Substitutions in a minibinder designed against ATP23

The target was the mitochondrial inner membrane protease ATP23 from Ascomycota.

Target sequence: MSTPQTPSAPIRGPEFWRRTFCYVTGLGLSPEDRAAYEADNELRKEQDECRRCEKNRDYLLRYSPIVRFMLKSVQRVGGDLSAENIKCLPCDGALRTGGFSPQYGIMLCQNRLDRGRMEDTLAHEMVHAYDHLRFNVNWDDLKHHACSEIRASSLSGECRWTREAFTRGVWDFTQQHQACVRRRATISVSLHPKCKDDAEAAKIVDMVFDSCFADTRPFSDIYR

Starting binder, 63 residues: MEDYTVTYHLPGFDLERHLKARNDEVIIRKAKFFLKPLGALSVDVLYETDKEVRFYRFTPKDV

A model of the two together, with the target as the first chain:
Amino acid sequence: MSTPQTPSAPIRGPEFWRRTFCYVTGLGLSPEDRAAYEADNELRKEQDECRRCEKNRDYLLRYSPIVRFMLKSVQRVGGDLSAENIKCLPCDGALRTGGFSPQYGIMLCQNRLDRGRMEDTLAHEMVHAYDHLRFNVNWDDLKHHACSEIRASSLSGECRWTREAFTRGVWDFTQQHQACVRRRATISVSLHPKCKDDAEAAKIVDMVFDSCFADTRPFSDIYR
Amino acid sequence: MEDYTVTYHLPGFDLERHLKARNDEVIIRKAKFFLKPLGALSVDVLYETDKEVRFYRFTPKDV
């Protein structure tokens, strides 16, 4: 196979604008030059997204009431969440905005989150951290997984009335919240390696929904 | 455009990405960038075809 090639340097200043003009107009760029320009631009985009994600994370850890409440709640059950274990990365695949790993911490999808969506995602993943520490969740058990997803979707703000109404156009207030929680939990369970299909995911979610939805720890019932 | 496997060795698990890049130097630069943001112990960059294998490993010291 070919020898390694020296990567092109990031394009800035006059050369950046010349290449951008050529790229936009289609003039003067060979296929190879266009590929190099696009690769450099993609690298720069990912770096900028990471830095922006870290800035927004730090803001939320410092100033978001729900995020600060969850930090304290996780601390009370023996956890320690901070910028050291809440990390930004580019995410592949549809519909995923973050994740939680007991061994690593929280992952935030830098390419899919503005600050408001990051707040919801962060609170969601913090509920998973809380559940892991408080209830010793077995993440390979579909019922345990479903229960934590029901709780995280319900408690995080992802399914609050105003967000659901504006993003999905659903205006039945009582049904909006629970329907959103069921939908999100079913999707998450359906992606689990041990889940056979969407029907099994829905069945598992229905089995545990009432008990898990009613469990608002660490929040009080007033919060909803 | 070449296909690479980029594996970050994190505390407790590995994060594997399948990425396209023009050449080794471009993918190496991208791989090194995420070492510190992810808190990774190291990163592997693998280029593998039926005829050729190229492998690189970097640690935070290399950034």
């Amino acid at each position: 196979m070919s020898t390694p090639q020296t990567p092109s340097a990031p394009i800035r200043g006059p050369e950046f604008w010349r290449r951008t003009f050529c790229y936009v107009t289609g003039l003067g760029l060979s296929p190879e030059d266009r590929a190099a320009y696009e690769a450099d631009n993609e690298l720069r985009k990912e770096q900028d997204e990471c830095r922006r994600c870290e800035k927004n994370r730090d803001y939320l850890l410092r100033y978001s009431p729900i995020v600060r409440f969850m930090l304290k709640s996780v601390q009370r059950v023996g956890g320690d969440l901070s910028a050291e274990n809440i990390k930004c990365l580019p995410c592949d695949g549809a519909l995923r905005t973050g994740g939680f790993s007991p061994q690593y911490g929280i992952m935030l999808c830098q390419n899919r989150l503005d600050r408001g969506r990051m707040e919801d995602t962060l609170a969601h993943e913090m509920v998973h951290a809380y559940d892991h520490l408080r209830f010793n969740v077995n993440w390979d058990d579909l019922k345990h997984h479903a229960c934590s997803e029901i709780r995280a979707s319900s408690l995080s703000g992802e399914c609050r009335w105003t967000r659901e109404a504006f993003t999905r156009g659903v205006w039945d207030f009582t049904q909006q919240h629970q329907a959103c929680v069921r939908r999100r939990a079913t999707i998450s369970v359906s992606l689990h390696p041990k889940c056979k299909d969407d029907a099994e995911a829905a069945k598992i979610v229905d089995m545990v929904f009432d008990s898990c939805f009613a469990d608002t720890r660490p929040f009080s019932d007033i919060y909803r | 455009m070449e296909d690479y496997t980029v594996t970050y060795h994190l505390p407790g698990f590995d994060l594997e990405r399948h990425l396209k890049a023009r050449n080794d130097e471009v993918i190496i630069r991208k791989a090194k960038f995420f070492l510190k943001p992810l808190g990774a112990l190291s990163v592997d960059v693998l280029y593998e075809t039926d005829k050729e294998v190229r492998f690189y490993r970097f640690t935070p010291k290399d950034v």

Nothing was measured: all structures and effects on binding were computed.

Trial 1. The predicted effect of p.Phe13Leu was, in a word, neutral. In the binder's second strand, Phe13 had packed against target Tyr104 and Met107, whereas the smaller leucine reached only Tyr104. Binder Lys30 also lost its salt bridge to target Glu46. An aromatic ring appeared dispensable here, but the starting sequence remained the working design.

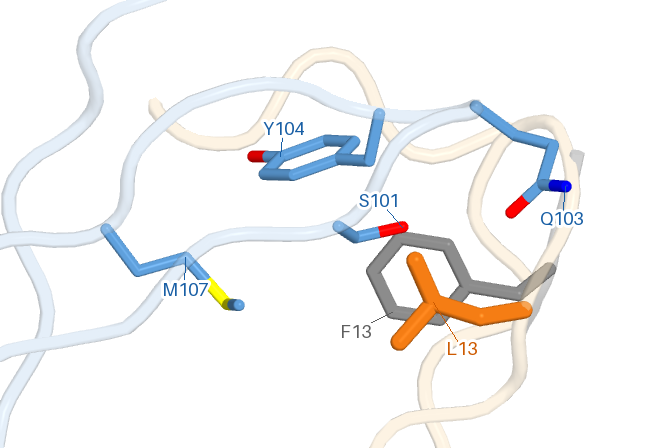
The p.Phe13Leu site, with the old side chain in gray, the new one in orange, and target Ser101, Gln103, Tyr104 and Met107 in blue. Dashes in these pictures mark polar contacts in a single prediction; the text follows the consensus of the predictions, so the two can differ.

Trial 2. For p.Phe34Met, modelled binding showed a loss relative to the working design. Phe34, on the binder's helix, had rested against target Cys50, Pro90 and Gln110, and the variant could not be placed with confidence. A flexible methionine probably substituted poorly for the broad, rigid ring, which was retained.

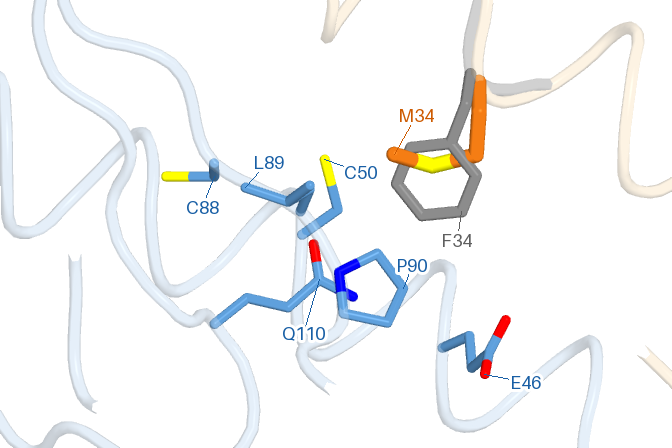
The p.Phe34Met variant laid onto the earlier pose, with target Glu46, Cys50, Pro90 and Gln110 among the residues drawn.

Trial 3. The p.Asn23Lys substitution was predicted to make binding neither tighter nor looser. Although the pose shifted, neither side chain at this binder loop position held a consistent contact with the target. The change was not kept.

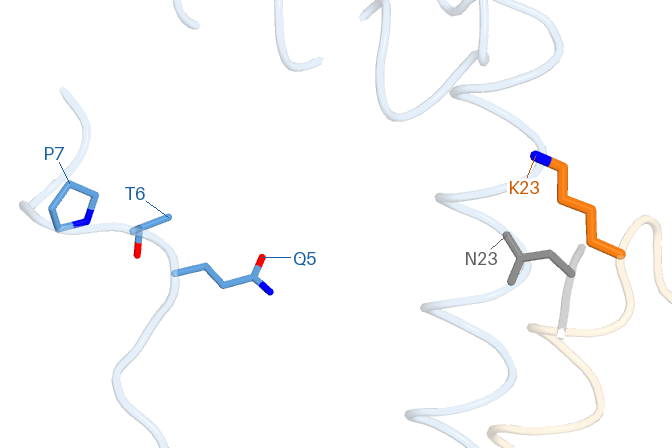
The p.Asn23Lys site with target Gln5, Thr6 and Pro7.

Trial 4. The computed verdict on p.Leu38Gln was unfavorable. Helix residue Leu38 of the binder had packed against target Leu89 and formed a backbone hydrogen bond to target Tyr104. Glutamine yielded no reliable binding arrangement, suggesting that a polar amide was ill suited to this hydrophobic patch. Leucine stayed.

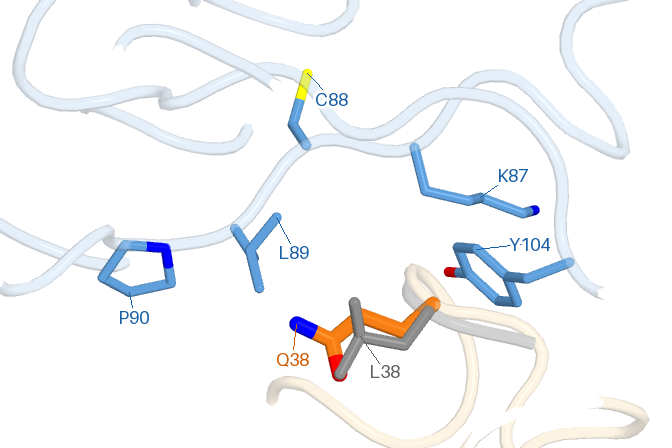
The p.Leu38Gln variant laid onto the earlier pose, with target Leu89, Pro90 and Tyr104 among the residues drawn.

Trial 5. When binding was modelled for p.Pro37Arg, the result was a gain over the working design. Pro37, in the binder's helix, had touched only target Cys50. Arginine preserved that contact, packed against target Glu54 and formed a salt bridge with it. This pairing, perhaps aided by removing a proline from the helix, apparently outweighed the nearby positive charge of target Arg51 and the loss of packing between binder Leu38 and target Leu89. The variant became the working design.

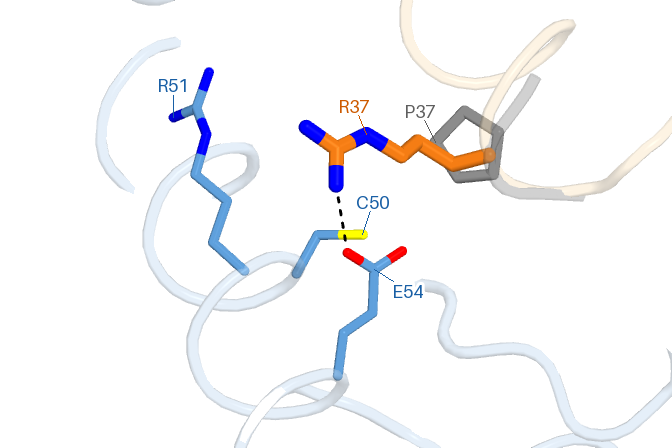
The p.Pro37Arg site with target Cys50, Arg51 and Glu54.

Trial 6. The p.Arg22Lys substitution was expected to loosen binding. Arginine and lysine at this binder loop position both only grazed target Ala36, and both carried a positive charge, so the contacts did not explain the loss. Arg22 was retained.

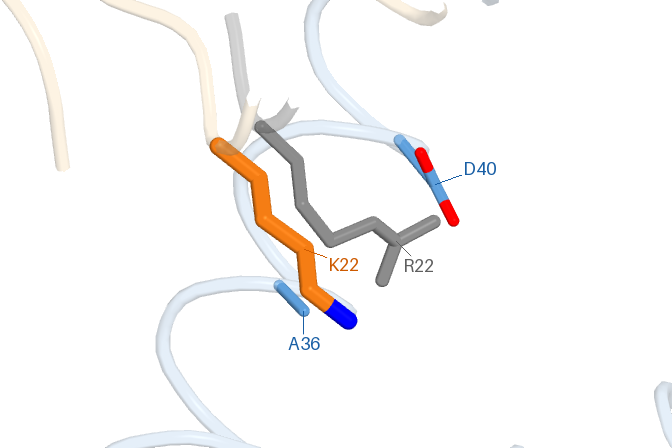
The p.Arg22Lys site with target Ala36 and Asp40.

Trial 7. At the same position, p.Arg22Asn was predicted to be neutral. Asparagine sat more fully against target Ala36 than arginine had, and binder Leu38 regained its contact with target Leu89. Positive charge thus seemed unnecessary here, but the added packing brought no advantage and the substitution was not adopted.

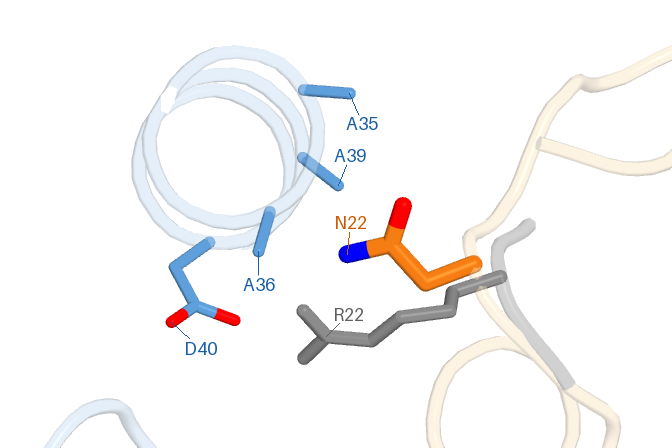
The p.Arg22Asn site with target Ala35, Ala36, Ala39 and Asp40.

Trial 8. Computed binding for p.Arg22Asp fell below that of the working design. The pose shifted, and in place of arginine's glancing contact with target Ala36, aspartate brushed target Ala35, Ala36 and Ala39. Because lysine had also fared worse while asparagine had not, no simple rule of charge or size accounted for this position. Arginine again stayed.

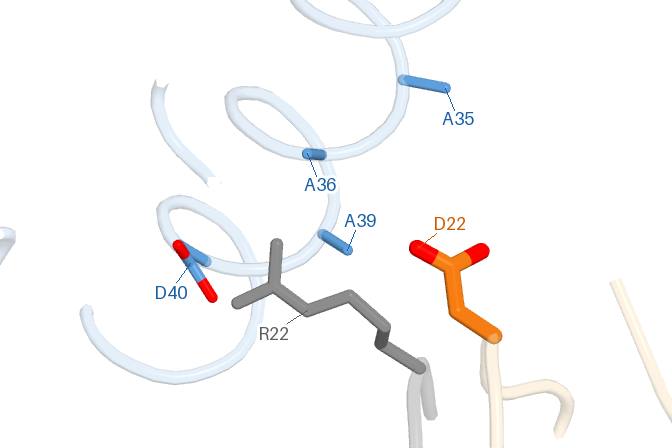
The p.Arg22Asp site with target Ala35, Ala36, Ala39 and Asp40.

Trial 9. With p.Leu10Glu, the model indicated a looser binder. Glutamate, like the leucine it replaced in the binder's first strand, lay against target Tyr104, but other contacts rearranged. Binder Arg17 lost its salt bridge to target Asp92, binder Arg37 its packing against target Glu54, and binder Leu38 its backbone hydrogen bond to Tyr104. In exchange, these residues gained contacts with target Lys87 or Leu89. A carboxylate was probably unwelcome beside the aromatic ring, and the variant was set aside.

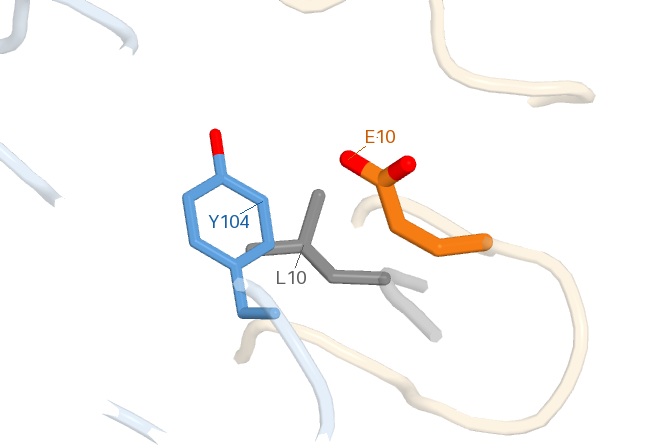
The p.Leu10Glu site with target Tyr104.

Trial 10. The predicted effect of p.Glu2Leu was favorable. Neither glutamate nor leucine at this position in the binder's first strand made a persistent contact with the target, so the interface offered no explanation. An indirect effect on the strand or on overall charge was possible. Leu2 joined Arg37 in the working design.

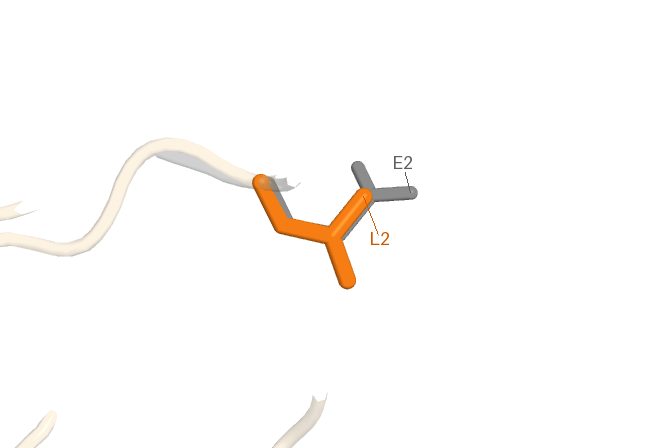
The p.Glu2Leu site, with the old binder laid onto the new pose and no target residue close enough to be drawn.

Trial 11. Modelled binding of the p.Leu15Met variant was on a par with the working design. In the binder's second strand, Leu15 had made only light contact with target Leu89 and Met107. The longer methionine packed against both, and binder Arg37 gained a backbone hydrogen bond to target Lys87. Either hydrophobic side chain appeared adequate, and leucine was kept.

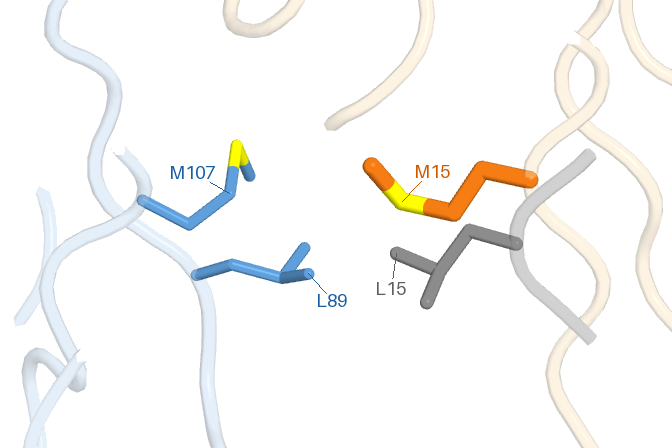
The p.Leu15Met site with target Leu89 and Met107.

Trial 12. The p.Leu10Phe substitution was expected to leave binding about as strong as before. Unlike leucine, phenylalanine did not hold a contact with target Tyr104, and binder Leu38 lost its backbone hydrogen bond to that residue. Neither contact therefore seemed essential, which suggested that the earlier glutamate had been penalized for its charge. Leu10 remained.

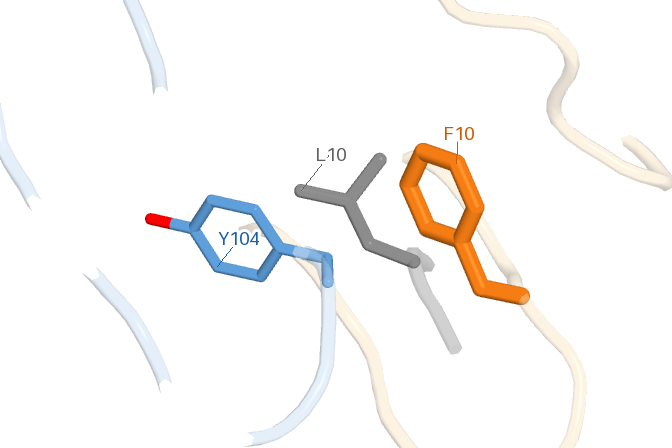
The p.Leu10Phe site with target Tyr104.

Trial 13. The computed verdict on p.Lys30His was a large improvement. Lys30, on the binder's helix, had formed a salt bridge with target Glu46. Histidine instead packed against target Leu43, Glu46 and Gln47 and hydrogen-bonded to the latter two. Its compact ring, offering both a flat surface and polar nitrogens, probably suited this mixed patch better than a flexible charged chain. The pose also shifted, bringing binder Met1 onto target Ala35, Ala36 and Ala39. Lost were a hydrogen bond from binder Arg17 to the backbone of target Pro90, packing of binder Arg22 against target Ala35, and a salt bridge from binder Arg29 to target Asp40. His30 entered the working design.

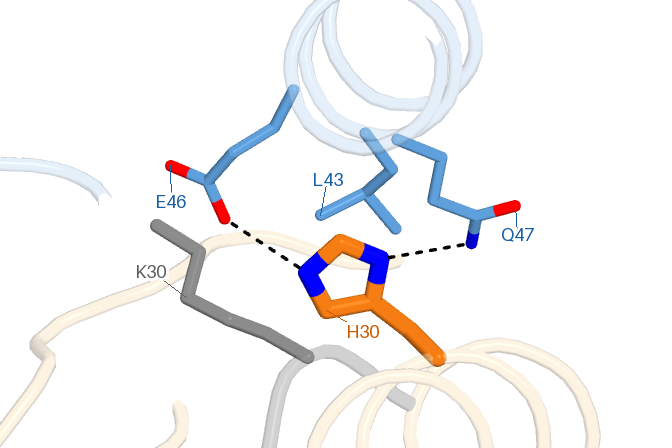
The p.Lys30His site with target Leu43, Glu46 and Gln47.

Trial 14. For p.Met1Tyr, predicted binding matched that of the working design. The binder's N-terminal methionine had lain across target Ala35, Ala36 and Ala39, whereas tyrosine touched only Ala35. Full coverage of these alanines apparently mattered little, and the substitution was not carried forward.

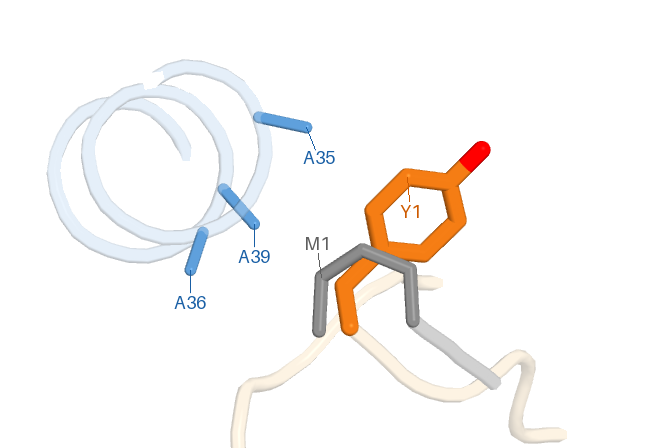
The p.Met1Tyr site with target Ala35, Ala36 and Ala39.

Trial 15. According to the model, p.Arg37Lys neither tightened nor loosened binding. Lysine reproduced arginine's packing against target Cys50 and Glu54 and its salt bridge to Glu54. It also avoided the close approach to target Arg51, without evident benefit. Either long, basic side chain seemed to serve, and Arg37 was retained.

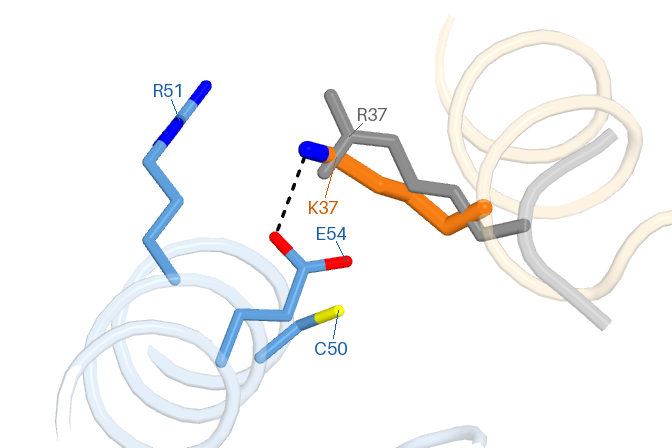
The p.Arg37Lys site with target Cys50, Arg51 and Glu54.

The best design carried p.Glu2Leu, p.Lys30His and p.Pro37Arg. It was predicted to bind far better than the starting design, and its interface was modelled with confidence.

Final binder: MLDYTVTYHLPGFDLERHLKARNDEVIIRHAKFFLKRLGALSVDVLYETDKEVRFYRFTPKDV

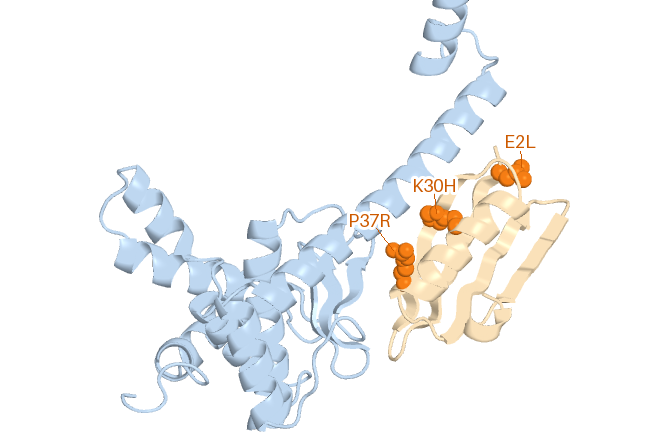
The final complex, with the target in pale blue, the binder in pale orange, and side chains that differ from the start as orange spheres.

Overall, the predictions favored an interface centered on the binder's helix. They called for histidine at position 30 against target Leu43, Glu46 and Gln47, phenylalanine at 34 against target Cys50 and Pro90, arginine or lysine at 37 to pair with target Glu54, and leucine at 38 beside target Leu89. Binder positions 10, 13 and 15 tolerated the hydrophobic alternatives tried near target Tyr104, Met107 and Leu89, and leucine was preferred to glutamate at position 2, away from the interface. Binder Arg17, paired with target Glu46 and Asp92, and binder Leu19 and Phe33 also made contacts but were never varied. The predictions argued against glutamate at binder position 10, lysine or aspartate at 22, methionine at 34 and glutamine at 38.